Q: The target is an Arm DNA-binding domain-containing protein from Bacteroides fragilis.

Target sequence: MANLFITIVPTKKMLNGKHKVRIAVSHNLATRYIPTNIIIDAENEFKNGKVVKRPDKDILNARLKKIYDMYYERCMKIEYANTLTCTQLIKYCIFAESR

Starting binder: GPAERRRLRRRIADLRDDLYDEWYDILLDLARLYRNGGLSRRQYARAKRRSMRRLRSALRRIERIEALQRAGRISIAEAELRATRRDAREMLRQ

This is the structural model for those sequences.
Amino acid sequence: MANLFITIVPTKKMLNGKHKVRIAVSHNLATRYIPTNIIIDAENEFKNGKVVKRPDKDILNARLKKIYDMYYERCMKIEYANTLTCTQLIKYCIFAESR
Amino acid sequence: GPAERRRLRRRIADLRDDLYDEWYDILLDLARLYRNGGLSRRQYARAKRRSMRRLRSALRRIERIEALQRAGRISIAEAELRATRRDAREMLRQ
């Protein structure tokens, strides 16, 4: 079953030195990452699954929770998810509401 | 050999991650345009849908690379990987 969590990936630092916050998806012995549109200025602004040390952290964490809940719900709706690789699962979750 | 196949699988996975990153950069740019009045609500929705279709198309190209790798066509898969990485930004923004 898929396990989702909010994280950053320090090795995927943006060219301007900032970090995208990402949804990690662990499924069938693999972990891959879905980026979000939430950007922090430095690695130390993220700890224990939360944005920290900035004035707008509560707004950003609320947005992250909405994004997390959206992908979690999409993953839980997939029948026969155990037959999918992690990359296939993520593709379906990204395109789930797409026509 | 086996080491070449493992390295190729890692590079394919990295390219997929980079496509998702570029796609979200495009979504950030679209949101900024909408917020600033450069797009109507309808134009914004349409541009987001177009961006999703372009991502799906780019991912199909990666699926072809994976099929080549599984078939043992390593040199062809590597050439297609290099071409896709070269084209990635334009594929998503066209």

A: All structures and binding effects here are computed predictions, not measurements.

Q: What do the binder mutations D18N and E63N do?

A: They are predicted to impair binding. D18, in helix 1, only grazes target K12, while E63, in helix 2, forms a salt bridge with target K91. The variant has no reliable pose, but removing negative charges near these lysines may be the cost.

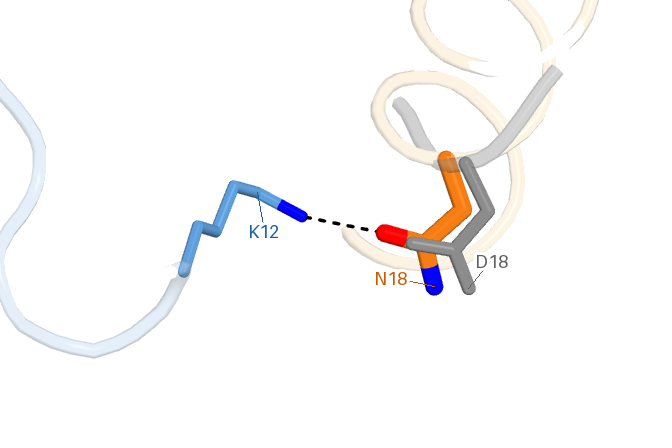
D18N beside target K12, with the old side chain gray, the new one orange and the target blue. These views use one predicted model apiece and draw its polar contacts as dashes; the text goes by what most predictions agree on, which may be fewer bonds.

Q: How about Y24A with E63I?

A: This is expected to be a weaker binder. Y24, in helix 1, lies against target P35, T36 and N37 and hydrogen-bonds to Y71 and the P35 backbone. Alanine probably cannot fill that space, though the new pose is uncertain and E63 also loses its charge.

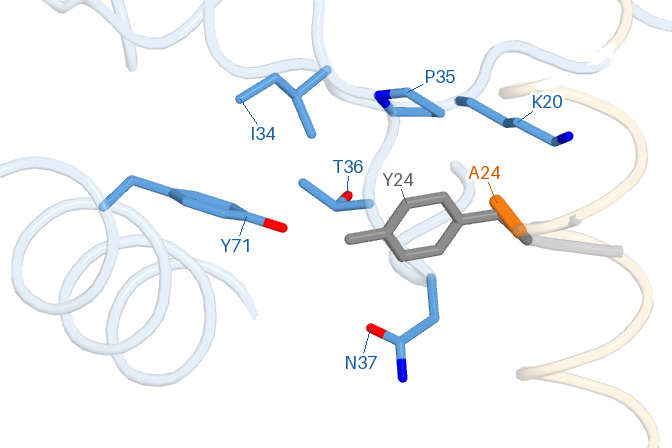
Y24A, overlaid on the earlier pose, near target P35, T36, N37 and Y71.

Q: And R16K with D21Y?

A: A predicted loss. In helix 1, R16 rests on target T87, and D21 pairs with target K20 and R22. Lysine keeps the charge at 16, so losing the acid at 21 seems the likelier cause, but there is no dependable pose to check.

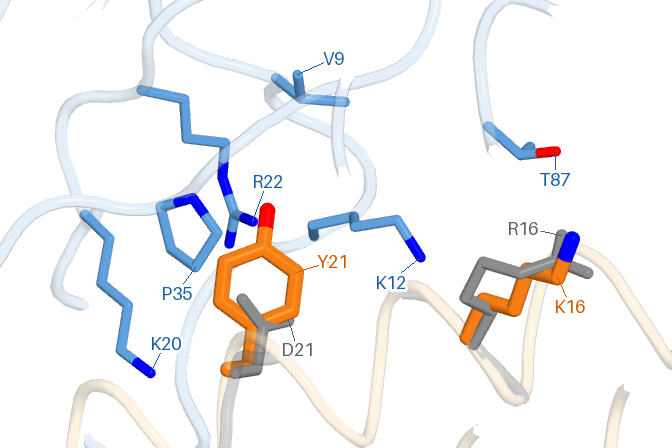
D21Y and R16K, overlaid on the earlier pose, with target K20, R22 and T87.

Q: What does D21G do alone?

A: It is expected to reduce affinity, and the binder's placement becomes uncertain. Glycine cannot form the salt bridges to target K20 and R22, and may loosen the helix too. Together with D21Y, this suggests that the basic patch prefers an acidic partner.

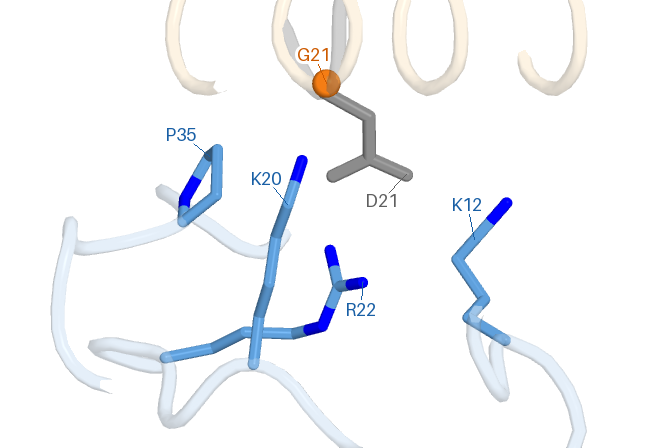
D21G, overlaid on the earlier pose, facing target K20 and R22.

Q: What comes of D14L, D17E and Y20K?

A: Binding is predicted to suffer. Binder D14 skims target K12 and R32, D17 forms salt bridges with both, and Y20 sits against target P35, I90 and I94. A charged lysine probably suits that nonpolar patch poorly, but the mutations come together and their new contacts are unresolved.

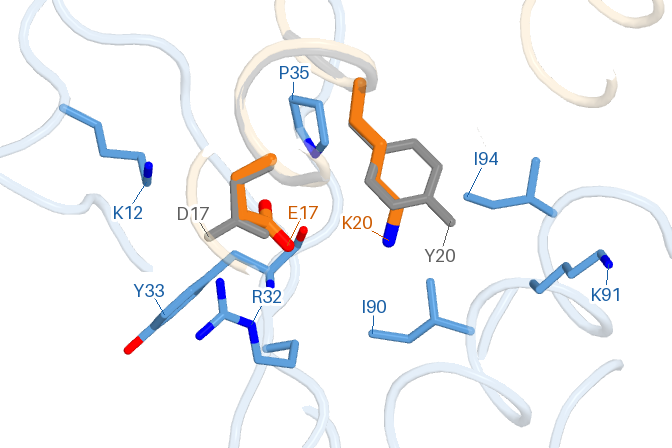
D17E and Y20K, overlaid on the earlier pose, with target K12, R32, P35, I90 and I94.

Q: What about Y24K with E63K?

A: The pair is predicted to impair binding, with no trustworthy pose. It removes the ring lying on target P35 and reverses the charge facing target K91. Lost packing and repulsion could both contribute.

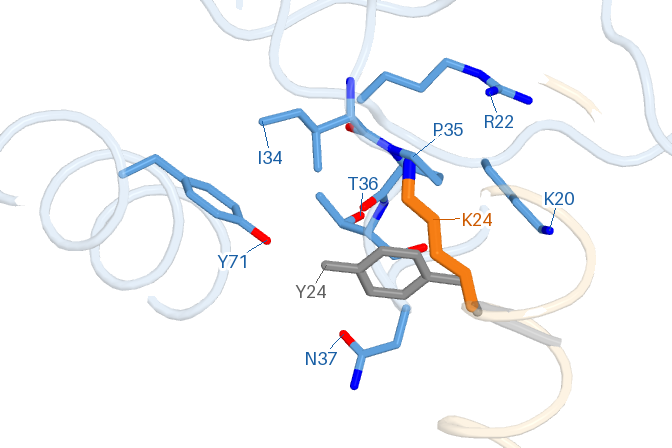
Y24K, overlaid on the earlier pose, near target K20, P35 and Y71.

Q: And R56Y?

A: This variant is expected to be a weaker binder. R56, in helix 2, leans on target F95. Tyrosine could in principle do so too, and without a clear pose the contacts do not explain the result.

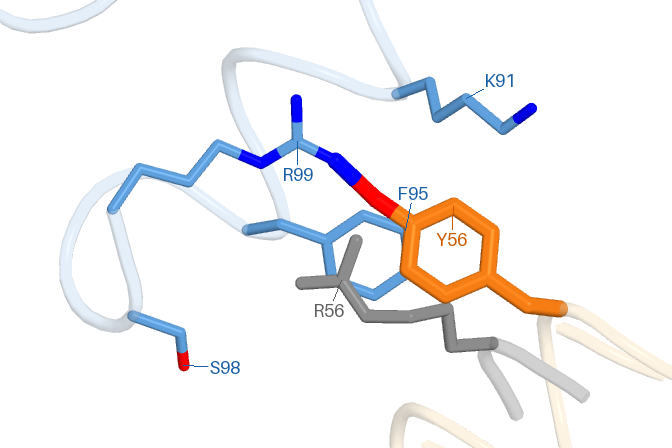
R56Y near target K91 and F95.

Q: How do A13E, D17L and Y24L fare?

A: They give a predicted loss, so the start remains the running best. Binder A13 has a backbone hydrogen bond with target R32, and D17 pairs with target K12 and R32. The leucines remove that acid and the ring on target P35. Either could matter, but the variant cannot be placed reliably.

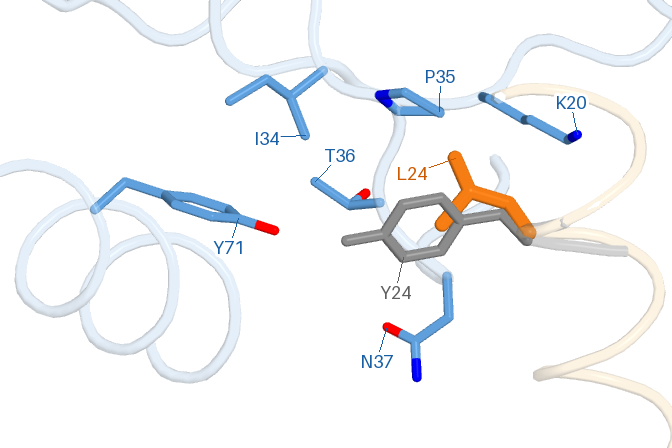
Y24L, overlaid on the earlier pose, near target P35, T36 and Y71.

Q: What happens with L55A?

A: A large predicted gain, making this the running best. L55, in helix 2, touches target F95, whereas alanine has no consistent contact at this step. Binder W23 now reaches F95, and binder D14 gains a salt bridge to target R32. Packing is lost between binder D17, Y20 and L28 and target K12, I90 and N37, respectively. The smaller side chain may let the helices settle differently around F95.

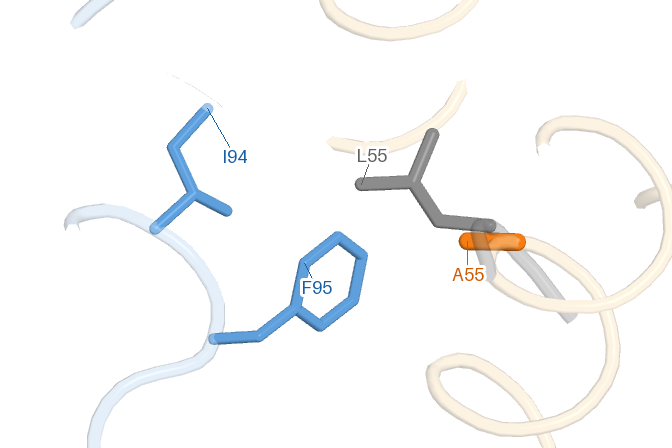
L55A beside target I94 and F95.

Q: On that design, what do Y24F and M52R do?

A: They are predicted to improve binding, and both carry forward. F24 keeps the ring on target P35 while giving up contact with T36 and the hydrogen bond to Y71, so the hydroxyl seems dispensable. In helix 2, R52 lies against target F95 as methionine does, and adds a hydrogen bond to its backbone. Arginine's long stem and polar tip suit that double role, though neither mutation can be credited alone.

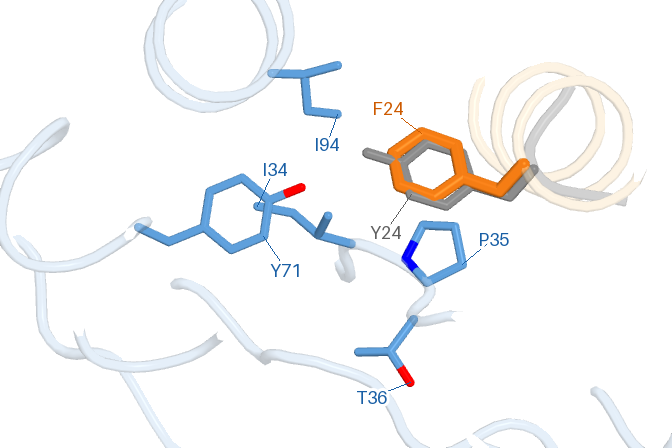
Y24F among target I34, P35, T36, Y71 and I94.

Q: What about R16E, W23Y and R56I?

A: The result is expected to be a much stronger binder and becomes the running best. Where R16 simply touches target T87, E16 also hydrogen-bonds to it and forms a salt bridge with target R32. Y23 keeps tryptophan's contact with target F95 but loses I94, and I56 takes arginine's place against F95.

Nearby, binder D14 switches from target R32 to K12, and binder D17 trades its R32 salt bridge for a hydrogen bond to the target Y33 backbone. Binder A13 now rests against R32 instead of hydrogen-bonding to it. Replacing a positive charge with an acid near R32 plausibly helps, but the step does not isolate it.

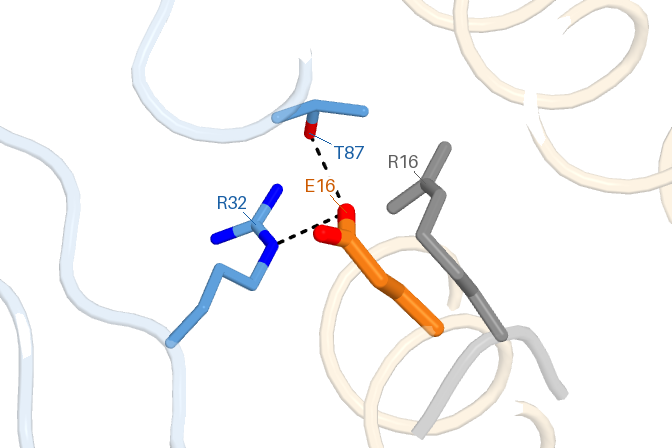
R16E with target R32 and T87.

Q: How do Y20F, F24I and R52M compare with that?

A: They bring a large predicted loss. F20 retains tyrosine's contacts with target P35, I90 and I94. In the running best, F24 spans target I34, P35 and I94, but isoleucine reaches only P35. M52 still touches target F95 without the backbone hydrogen bond, and binder D17 lets go of target Y33. Thinner packing and lost hydrogen bonds may add up.

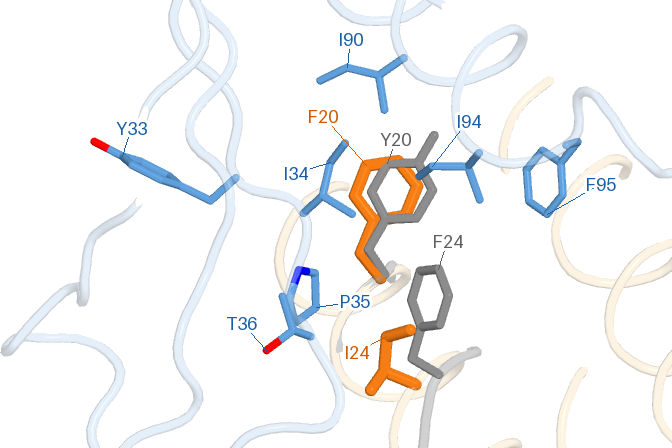
Y20F and F24I with target I34, P35, I90 and I94.

Q: And F24N with L28I?

A: This step is expected to reduce affinity. N24 still touches target P35 and hydrogen-bonds to K20 and the T36 backbone, but loses I34 and I94. Binder I28 meets target N37 just as leucine does. The new polar contacts apparently do not make up for the ring.

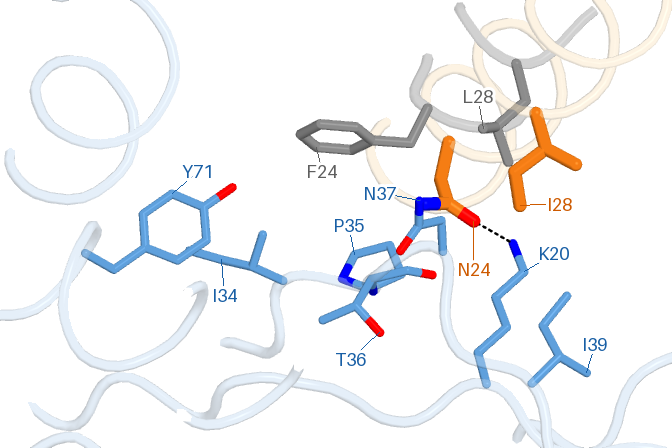
F24N and L28I near target K20, P35, T36 and N37.

Q: What does R9A do?

A: Predicted binding is essentially unchanged, and the mutation is not kept. Neither arginine nor alanine at this helix 1 position has a lasting target contact, which probably explains the indifference.

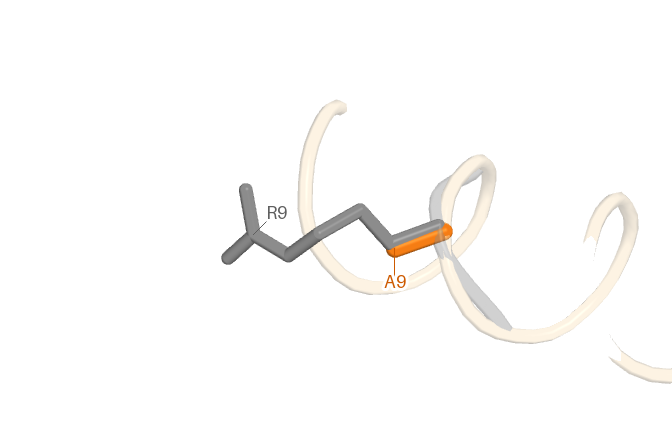
R9A, with no target residue close enough to draw.

Q: And R9A together with L28F and L33R?

A: Expected affinity stays about level, so the running best stands. Binder positions 9 and 33 do not steadily engage the target before or after. F28 adds target T36 to leucine's contact with N37, while binder A13 and D17 lose packing against target R32 and Y33. These shifts may cancel or simply matter little.

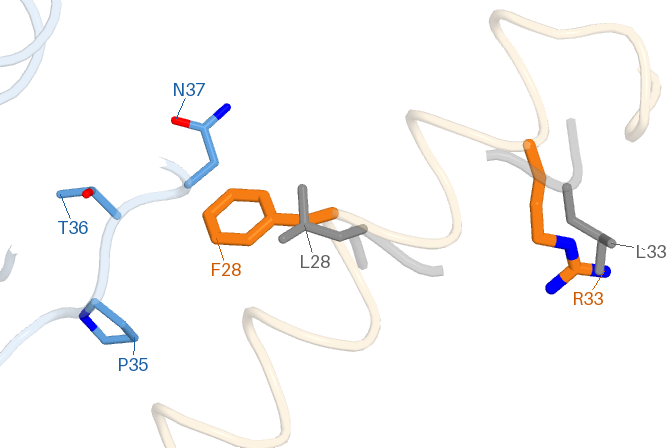
L28F and L33R, with target P35, T36 and N37.

Q: What comes of A13L, D14M and F24N?

A: They are predicted to impair binding. L13 touches target R32 as alanine does, but M14 gives up the salt bridge to target K12. N24 again exchanges packing against target I34 and I94 for hydrogen bonds to K20 and the T36 backbone. Both F24N variants fall behind, pointing to the missing ring, though the lost acid may contribute here.

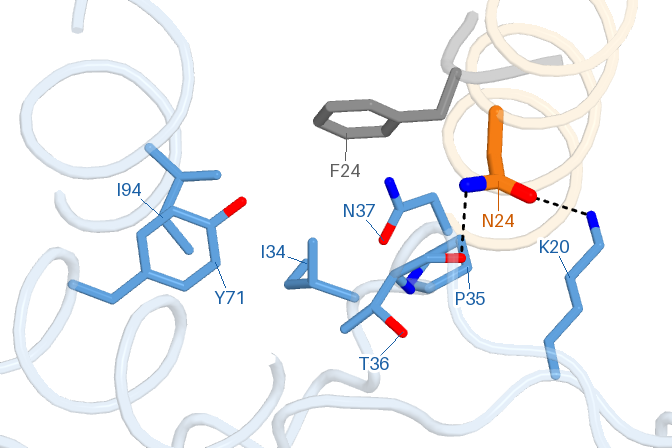
F24N among target K20, I34, P35, T36 and I94.

Q: Which design is best overall?

A: The one carrying R16E, W23Y, Y24F, M52R, L55A and R56I. It has a confidently predicted interface and is expected to be a far stronger binder than the start.

Its sequence: GPAERRRLRRRIADLEDDLYDEYFDILLDLARLYRNGGLSRRQYARAKRRSRRRAISALRRIERIEALQRAGRISIAEAELRATRRDAREMLRQ

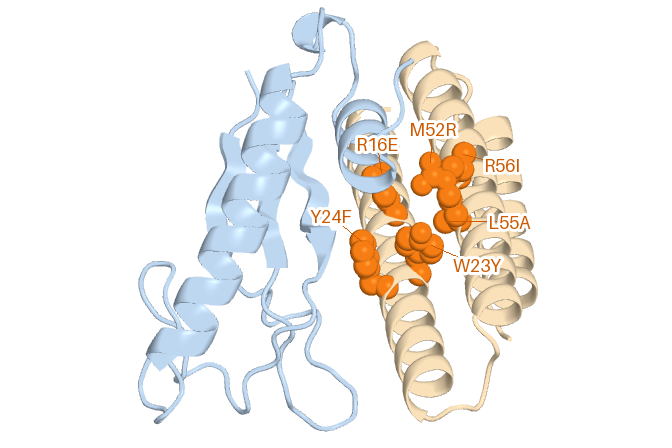
The final complex, with the target pale blue, the binder pale orange and side chains that differ from the start as orange spheres.

Q: What does this target want from a binder?

A: The predictions favor acids along helix 1: D14 and D17 facing target K12, E16 facing R32 and T87, D21 facing K20 and R22, and D25 facing K20. In helix 2, E63 and E66 pair with target K91 and R32.

They also favor aromatic rings at binder positions 20 and 24, over the nonpolar patch formed by target I34, P35, I90 and I94. Around target F95, the preferred set is binder Y23, I56 and L59, an arginine at 52 that reaches the backbone, and a small alanine at 55, which touches F95 in the final model. L55A is the only predicted gain traced to a single mutation.

The predictions argue against glycine at 21 and tyrosine at 56, each tried alone on the starting design. Less directly, from combined mutations, they disfavor removing the acids at 17 and 63, placing lysine at 20, or replacing the ring at 24 with a small, aliphatic or polar side chain.